# Tuning a nanobody against the UPF0235 protein ENS08_13500

The nanobody in this study covers a surface of strands, bordered by loops and a helix, on the UPF0235 protein ENS08_13500 from Chloroflexota. All structures and binding outcomes here come from computation, not from experiment.

Target sequence: MAKKEHRFVGGEGGAALAVRITPRARANEIVEVMDNGVVRIRLTASEKGDLNRALIEFLADVLGAPVDRLDIVAGETGREKLVSILDVDAAVVQQRLLNRMSG

Starting nanobody: EVQLVESGGGLVQAGGSLRLFCAASGFTVSDYLMAWLRQAPGKRREWVALIWTSGSLSYADSVKDRFTISRDNAKNTVSLQMNSLKPEDTAIYFCARLGNFRISLWGQGTQVTVSS

Predicted complex (target, then binder):
């Protein structure tokens, strides 16, 4: 089986999302997009559970993209993670995140 | 004008060390997520190390415990200390700034060659 391909944003056709996660929350939600572009996210999953899968599934839902377009490329353990997203424009990512943030 | 300039690359024997520097102009490094990436011949570009605005650090598994990313806010630089170098660390190393959900700025890169 071929290894999962990782693409860097800034070359072609994708985005890179720096996230900071609060686990064990009451609900999955986008809390804010900070001025430096870091996205604060709450997830119901715990750090001992499948936090990375929960993050990928949540972001895929938010962005309207299949889970196989998302990859955690840094911070595989821990609460600060870099997520690569293939075939999506960074401006679309921003719009989707802002629209999903609860008012 | 906004730019990143890498330096410090060179030829080193396996087991040796190098320190790379990334000088930023036109913006303040501590305001952004900053990263080192590398691209080996015939391979895709990959993450090496990331320094968050908070000062937290993240590393690729392949370099963990051998490489250290750091930031000097007074000099507006980011550095990569590379110890216990292996031939598979041979690559062009790039400094990058993340912003607006992408890598928003790249340097030209600096070559690191590790001989056995």
């Amino acid at each position: 089986m071929a290894k999962k391909e990782h693409r860097f944003v800034g070359g072609e056709g994708g985005a890179a999302l720096a996230v900071r996660i609060t686990p064990r929350a009451r609900a999955n939600e986008i809390v804010e997009v900070m001025d430096n572009g870091v996205v604060r996210i709450r997830l119901t999953a715990s750090e001992k559970g499948d936090l990375n899968r929960a993050l990928i599934e949540f972001l895929a839902d938010v962005l309207g993209a299949p889970v196989d377009r998302l990859d955690i490329v840094a911070g595989e353990t821990g609460r600060e993670k870099l997520v690569s997203i293939l075939d999506v424009d960074a401006a679309v990512v921003q719009q989707r995140l802002l629209n999903r943030m609860s008012g | 004008e906004v730019q990143l300039v890498e330096s410090g690359g060179g030829l080193v024997q396996a087991g040796g060390s190098l320190r790379l520097f990334c000088a930023a102009s036109g913006f303040t490094v501590s305001d952004y997520l900053m990263a080192w990436l590398r691209q080996a011949p015939g391979k895709r570009r990959e993450w090496v190390a990331l320094i968050w605005t908070s000062g937290s650090l993240s590393y690729a598994d392949s370099v963990k415990d051998r490489f250290t990313i750091s930031r000097d806010n007074a000099k507006n630089t980011v550095s990569l200390q590379m110890n216990s170098l292996k031939p598979e660390d041979t690559a062009i190393y790039f400094c990058a700034r993340l912003g607006n959900f992408r890598i928003s700025l790249w340097g030209q890169g600096t070559q690191v060659t590790v001989s056995s």

At the start, CDR2 lies against target E80 and K81, CDR3 reaches between target L17 and the helix, and framework residues cover target F8, V73 and L82. Each candidate is built from the running best and compared with it. Residues belong to the nanobody unless marked as the target's.

## T53I and R102L

T53 in CDR2 grazes target R20 and N36, while R102 in CDR3 rests on target A90. What happens when both become hydrophobic?

Predicted binding is weaker, and the starting design stays. No reliable pose emerges, so contacts cannot show which change is responsible.

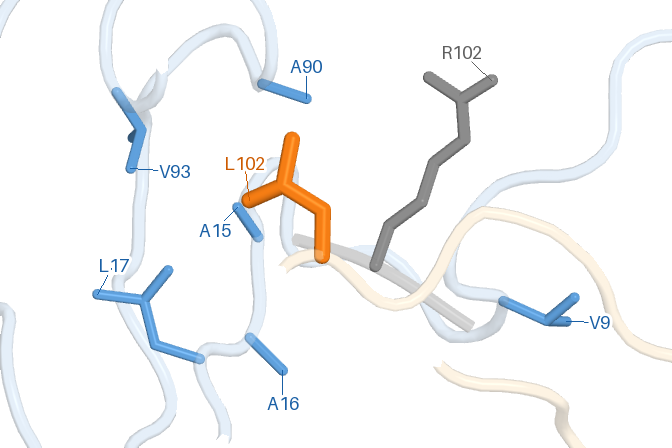
R102L near target A16, L17 and A90, with the old side chain gray, the new one orange and target residues blue. These views use one predicted model apiece and draw its polar contacts as dashes; the text follows the consensus of the predictions, so the two can differ.

## D31R and W52F

D31 in CDR1 brushes target N36, and W52 in CDR2 lies against target A18, E80 and K81. How does a charge reversal fare alongside a smaller ring?

This candidate is a better predicted binder and becomes the running best. R31 makes a backbone hydrogen bond to target N36, while F52 trades target A18 for A74 and keeps its other partners. Either change could explain the gain.

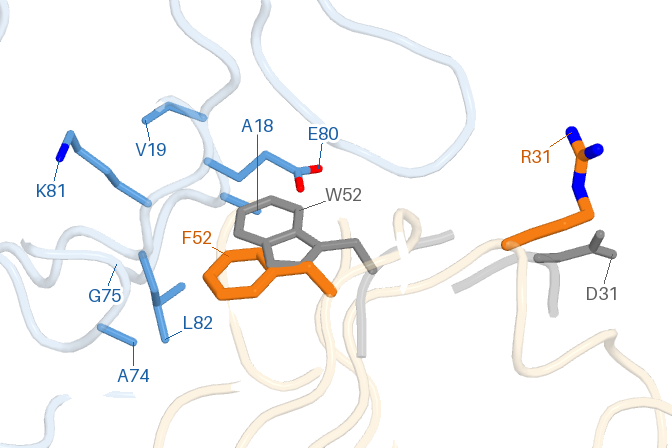
W52F and D31R, with target A18, A74, E80 and K81.

## F52Y

F52 sits against target A74, E80 and K81. What does adding a hydroxyl to its ring do?

Predicted binding is far weaker, so F52 stays. There is no dependable pose to inspect, but the site may lack room or a hydrogen-bond partner for a polar ring tip.

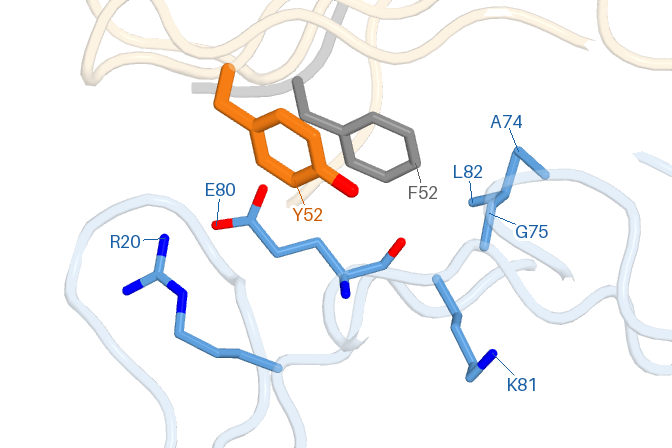
F52Y among target A74, E80, K81 and L82.

## R31D and S54Q

R31 has a backbone hydrogen bond to target N36, and S54 in CDR2 hydrogen-bonds to target E80. What follows from restoring aspartate and lengthening serine to glutamine?

Predicted binding is stronger, and both changes carry forward. D31 keeps the backbone bond, which evidently needs no arginine. Q54 hydrogen-bonds to target R20, lies against target R20 and E80, and makes a backbone bond to the latter.

Nearby, S56 engages target E80 more fully and F52 replaces L50 against target L82, though F101 loses target V39 and R102 loses a backbone bond with target A16. Glutamine's reach is a plausible cause of the gain, but it is not tested alone here.

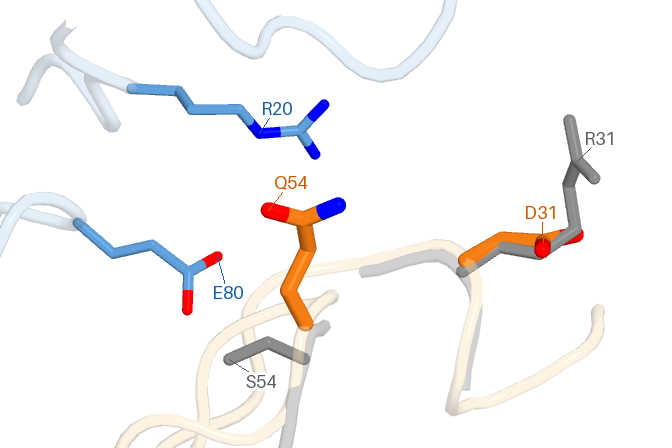
S54Q and R31D, with target R20 and E80.

## F52Y and L98I

F52 now touches target A74, E80, K81 and L82, while L98 in CDR3 skims target A16, N36 and L82. How does tyrosine fare when paired with isoleucine?

The result is a far poorer predicted binder, and it is dropped. No clear pose forms, as with F52Y alone, so tyrosine may be enough to explain the loss.

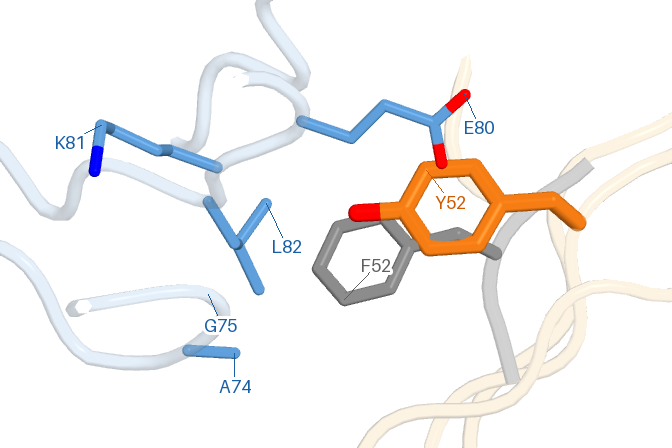
F52Y beside target A74, G75, E80 and L82.

## I103V

I103 in CDR3 leans on target F8. Does shortening it by one carbon matter?

Predicted binding is about the same, and the running best keeps I103. V103 makes no consistent target contact, suggesting that this one contributes little here.

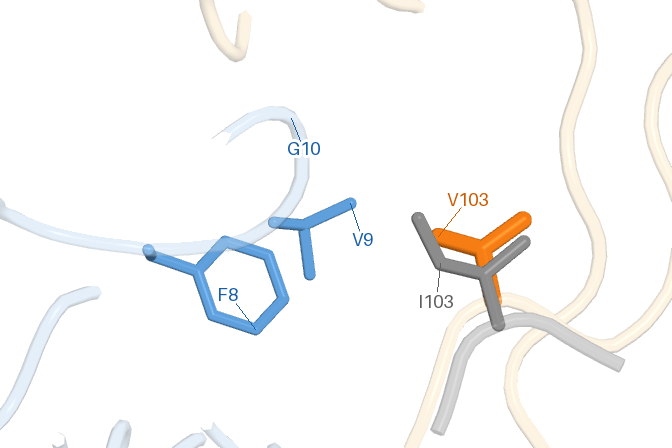
I103V near target F8, V9 and G10.

## Q54N

Q54 contacts and hydrogen-bonds to target R20 and E80. What if its amide sits on a shorter side chain?

Predicted binding becomes far weaker, and Q54 stays. N54 merely rests on target E80, S56 loses its packing and backbone bond there, and F52 leaves target L82. Asparagine, like the original serine, seems too short to bond with target R20.

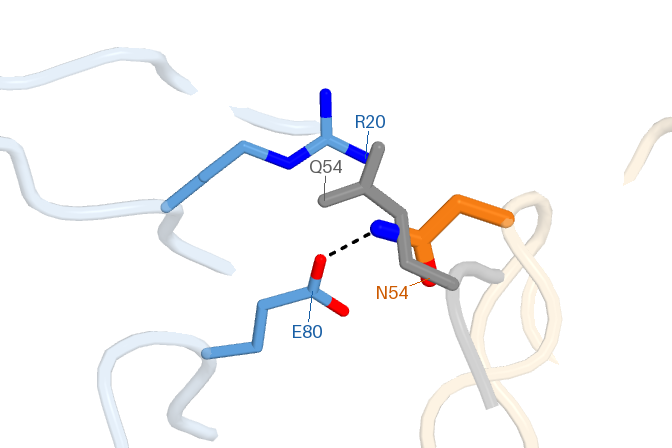
Q54N with target R20 and E80.

## S56G and L98P

S56 in CDR2 holds target E80 through packing and hydrogen bonds, whereas L98 only skims the target. What do glycine and proline bring?

They give a far poorer predicted binder and are discarded. G56 hardly reaches target E80, P98 has no stable contact, and F52 loses target L82, although L50 gains that contact and N100 meets target G37. Losing serine's bonds or constraining CDR3 with proline could each be costly.

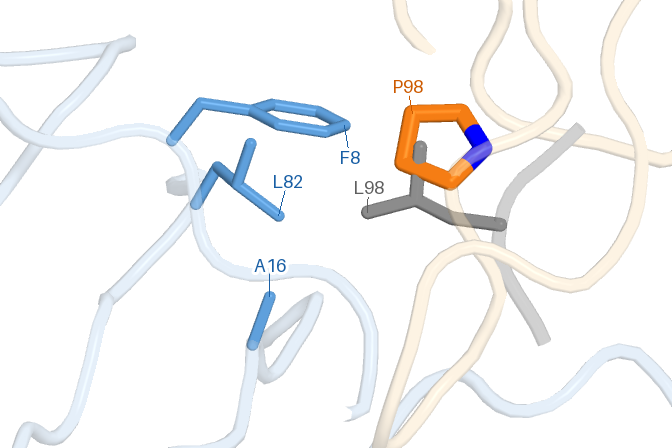
L98P near target F8, A16 and L82.

## Y32S and N100Q

Y32 in CDR1 rests against target N36, and N100 in CDR3 grazes target N36, G37 and A90. What comes of shrinking the first and extending the second?

Predicted binding is far weaker, so neither is kept. The pose is too uncertain to interpret, though removing the ring beside target N36 is one possible cause.

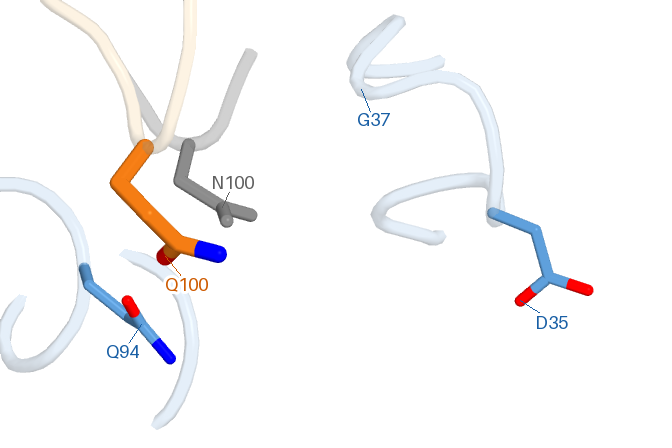
N100Q near target D35, G37 and Q94.

## Y32E and G99S

Target N36 supports Y32 and lightly meets G99 in CDR3. How do glutamate and serine fare in their places?

This candidate is a far poorer predicted binder and is set aside. It has no trustworthy pose. Ring loss may matter, or serine may restrict a backbone shape that glycine allows.

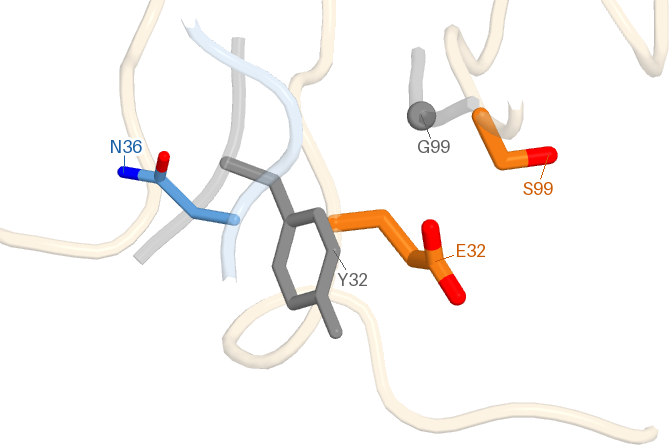
Y32E and G99S, with target N36.

## L50W and F52Y

L50 in CDR2 shares target A74 with F52, which also touches target E80, K81 and L82. What happens when both grow?

Predicted binding is far weaker, leaving the running best unchanged. No reliable pose results. Tryptophan may crowd the site, but F52Y could account for the outcome by itself.

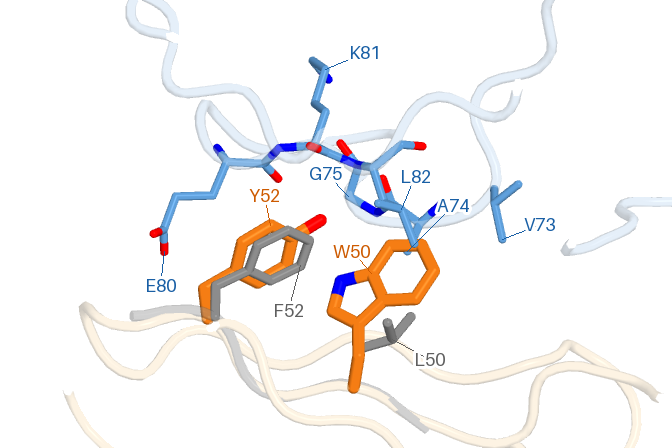
F52Y and L50W laid onto the earlier design's pose, near target V73, A74 and L82.

## F52L and F101L

F52 lies on the target's strands. F101 in CDR3 nestles among target L17, V33, V93, Q94 and L97, pairing backbones with target A16. What if both rings become leucine?

The pair makes a far poorer predicted binder, and both rings stay. With the pose unresolved, one can only infer that leucine fills one or both sites less well.

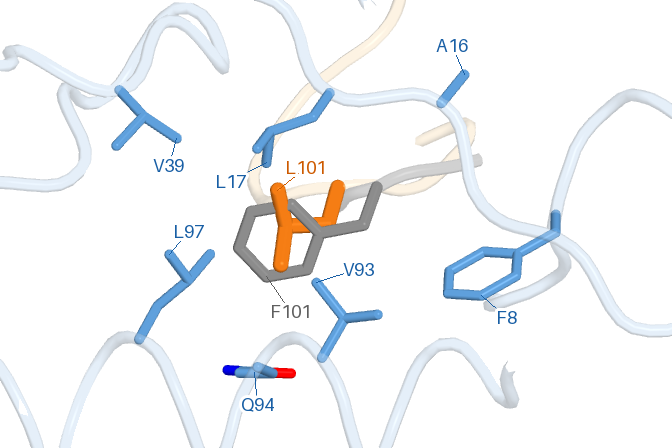
F101L among target L17, V93, Q94 and L97.

## Y32G and L50M

Y32 contacts target N36, and L50 contacts target A74. What is the effect of removing one side chain and making the other more flexible?

Far weaker predicted binding rules this candidate out. No dependable pose explains why, though the result resembles earlier candidates lacking the Y32 ring.

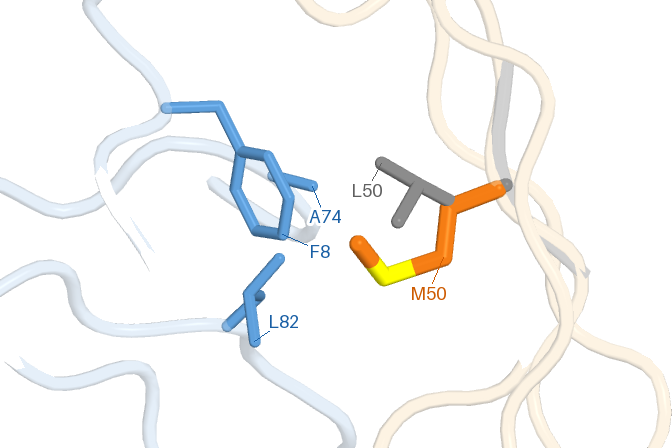
L50M laid onto the earlier design's pose, near target F8, A74 and L82.

## L50Y and S56R

L50 touches target A74, while S56 hydrogen-bonds to target E80. How do a ring and a positive charge suit these positions?

Predicted binding is far weaker, and both are dropped. Arginine could in principle pair with glutamate, but no convincing pose appears. Either side chain may be too bulky.

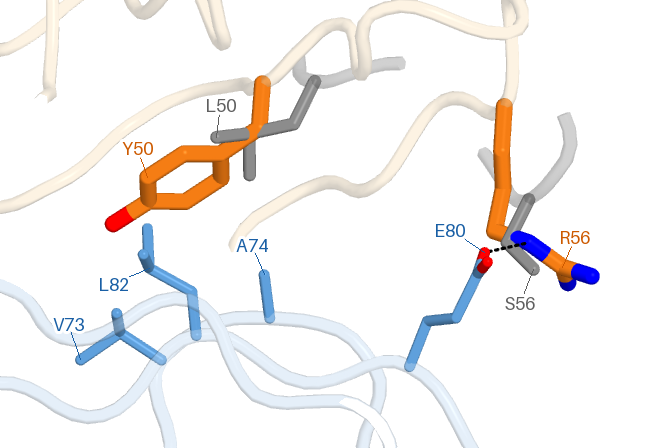
L50Y and S56R, with target V73, A74, E80 and L82.

## F101W and I103N

F101 occupies the pocket between target L17 and the helix, and I103 touches target F8. What do a larger ring and a polar amide do?

Together they yield a far poorer predicted binder, which is not kept. The pose is unresolved. Tryptophan may overfill the pocket, or asparagine may suit its aromatic neighbor poorly.

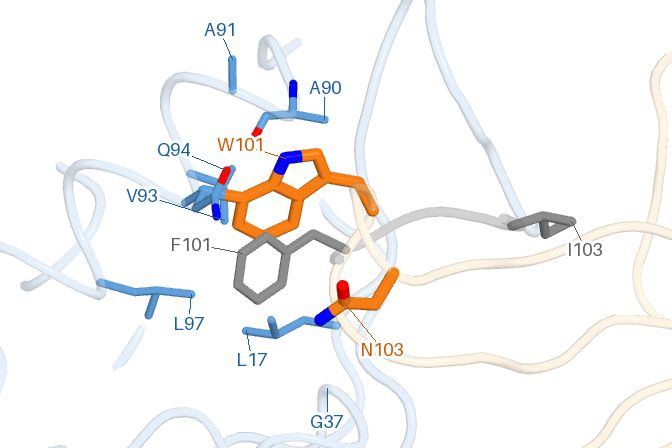
F101W and I103N, with target L17, A90, V93 and L97.

## Y32H and F101M

Y32 rests on target N36, and F101 fills its largely hydrophobic pocket. How do histidine and methionine compare?

Predicted binding is weaker, so the running best stands. H32 only brushes target N36. M101 keeps the backbone bond and the pocket contacts apart from target V33, and framework R44 gains a salt bridge with target E5. Both replacements may partly mimic the originals while fitting less snugly.

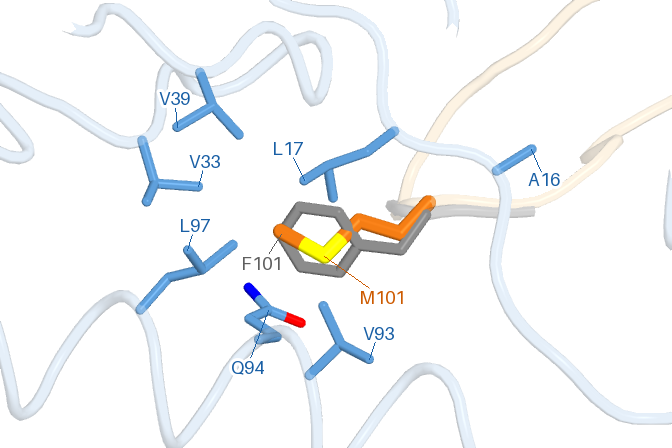
F101M among target A16, L17, V33 and L97.

## Y32D

Y32 lies against target N36. What happens when aspartate replaces it and nothing else changes?

The candidate is a far poorer predicted binder, and Y32 remains. D32 has no lasting contact and the pose shifts: F52 loses target L82, and Q54 loses its bond to target R20. Separating the like charges of R44 and target R7 does not compensate. Tyrosine probably helps orient the whole nanobody.

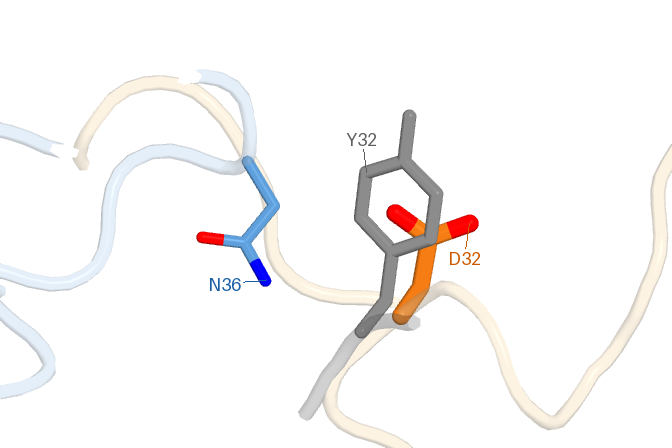
Y32D beside target N36.

## L33V

L33 in CDR1 now only grazes target A18 and L82. What does a smaller, beta-branched side chain do?

Predicted binding is stronger, and V33 joins the running best. It merely brushes target A18, so contacts do not explain the gain. Valine may help the neighboring loops settle.

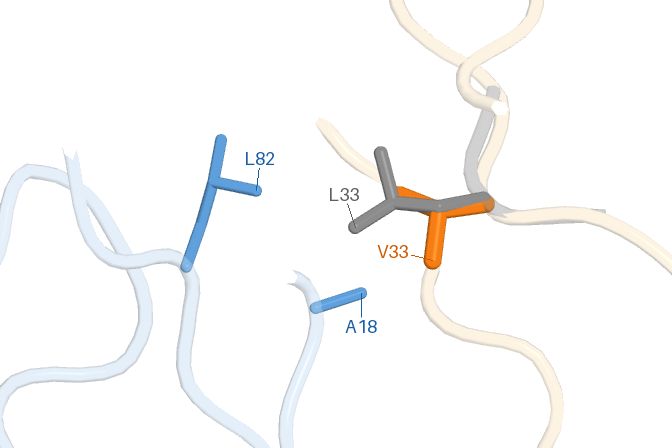
L33V near target A18 and L82.

## N100D and I103V

N100 skims target N36, G37 and A90, while I103 has no consistent contact in the running best. What follows from adding a negative charge and trimming isoleucine?

This is a better predicted binder, and both changes are kept. D100 lightly touches target G37 and A90, V103 rests on target F8, and R102 regains its backbone bond with target A16. CDR3 may be better seated. I103V alone made little difference in an earlier background, so the gain could reflect D100 or the combination.

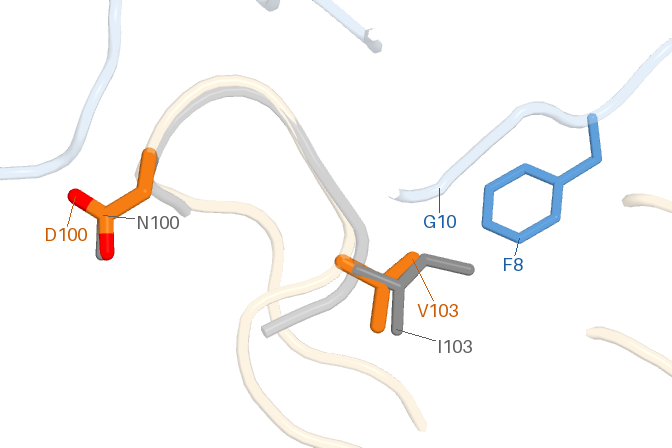
N100D and I103V, with target F8 and G10.

## The overall best design

That candidate is the overall best, carrying L33V, W52F, S54Q, N100D and I103V. Its predicted binding is far stronger than the starting design's, and its interface is modelled with confidence.

Final nanobody: EVQLVESGGGLVQAGGSLRLFCAASGFTVSDYVMAWLRQAPGKRREWVALIFTQGSLSYADSVKDRFTISRDNAKNTVSLQMNSLKPEDTAIYFCARLGDFRVSLWGQGTQVTVSS

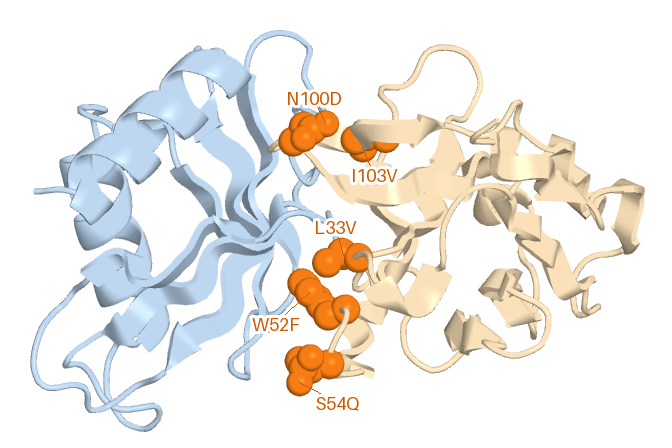
The final complex, with the target pale blue, the nanobody pale orange and side chains that differ from the start as orange spheres.

## What this target wants from a binder

In CDR2, the predictions favor phenylalanine at 52 against target A74, E80, K81 and L82, glutamine at 54 to span target R20 and E80, and a small hydrogen-bonding serine at 56. Hydrophobic W47 and L50 cover the adjoining surface around target L82.

In CDR3, they favor F101 in the pocket beside the helix, with the backbones of F101 and R102 bonded to target A16, and D100 paired with V103. In CDR1, they favor tyrosine at 32 against target N36 and a compact valine at 33.

The clearest changes to avoid, each predicted to weaken binding greatly on its own, are tyrosine at 52, asparagine at 54 and aspartate at 32. Bulky residues at 50 and replacements at 56 or 101 also look unfavorable, though that evidence comes only from paired changes.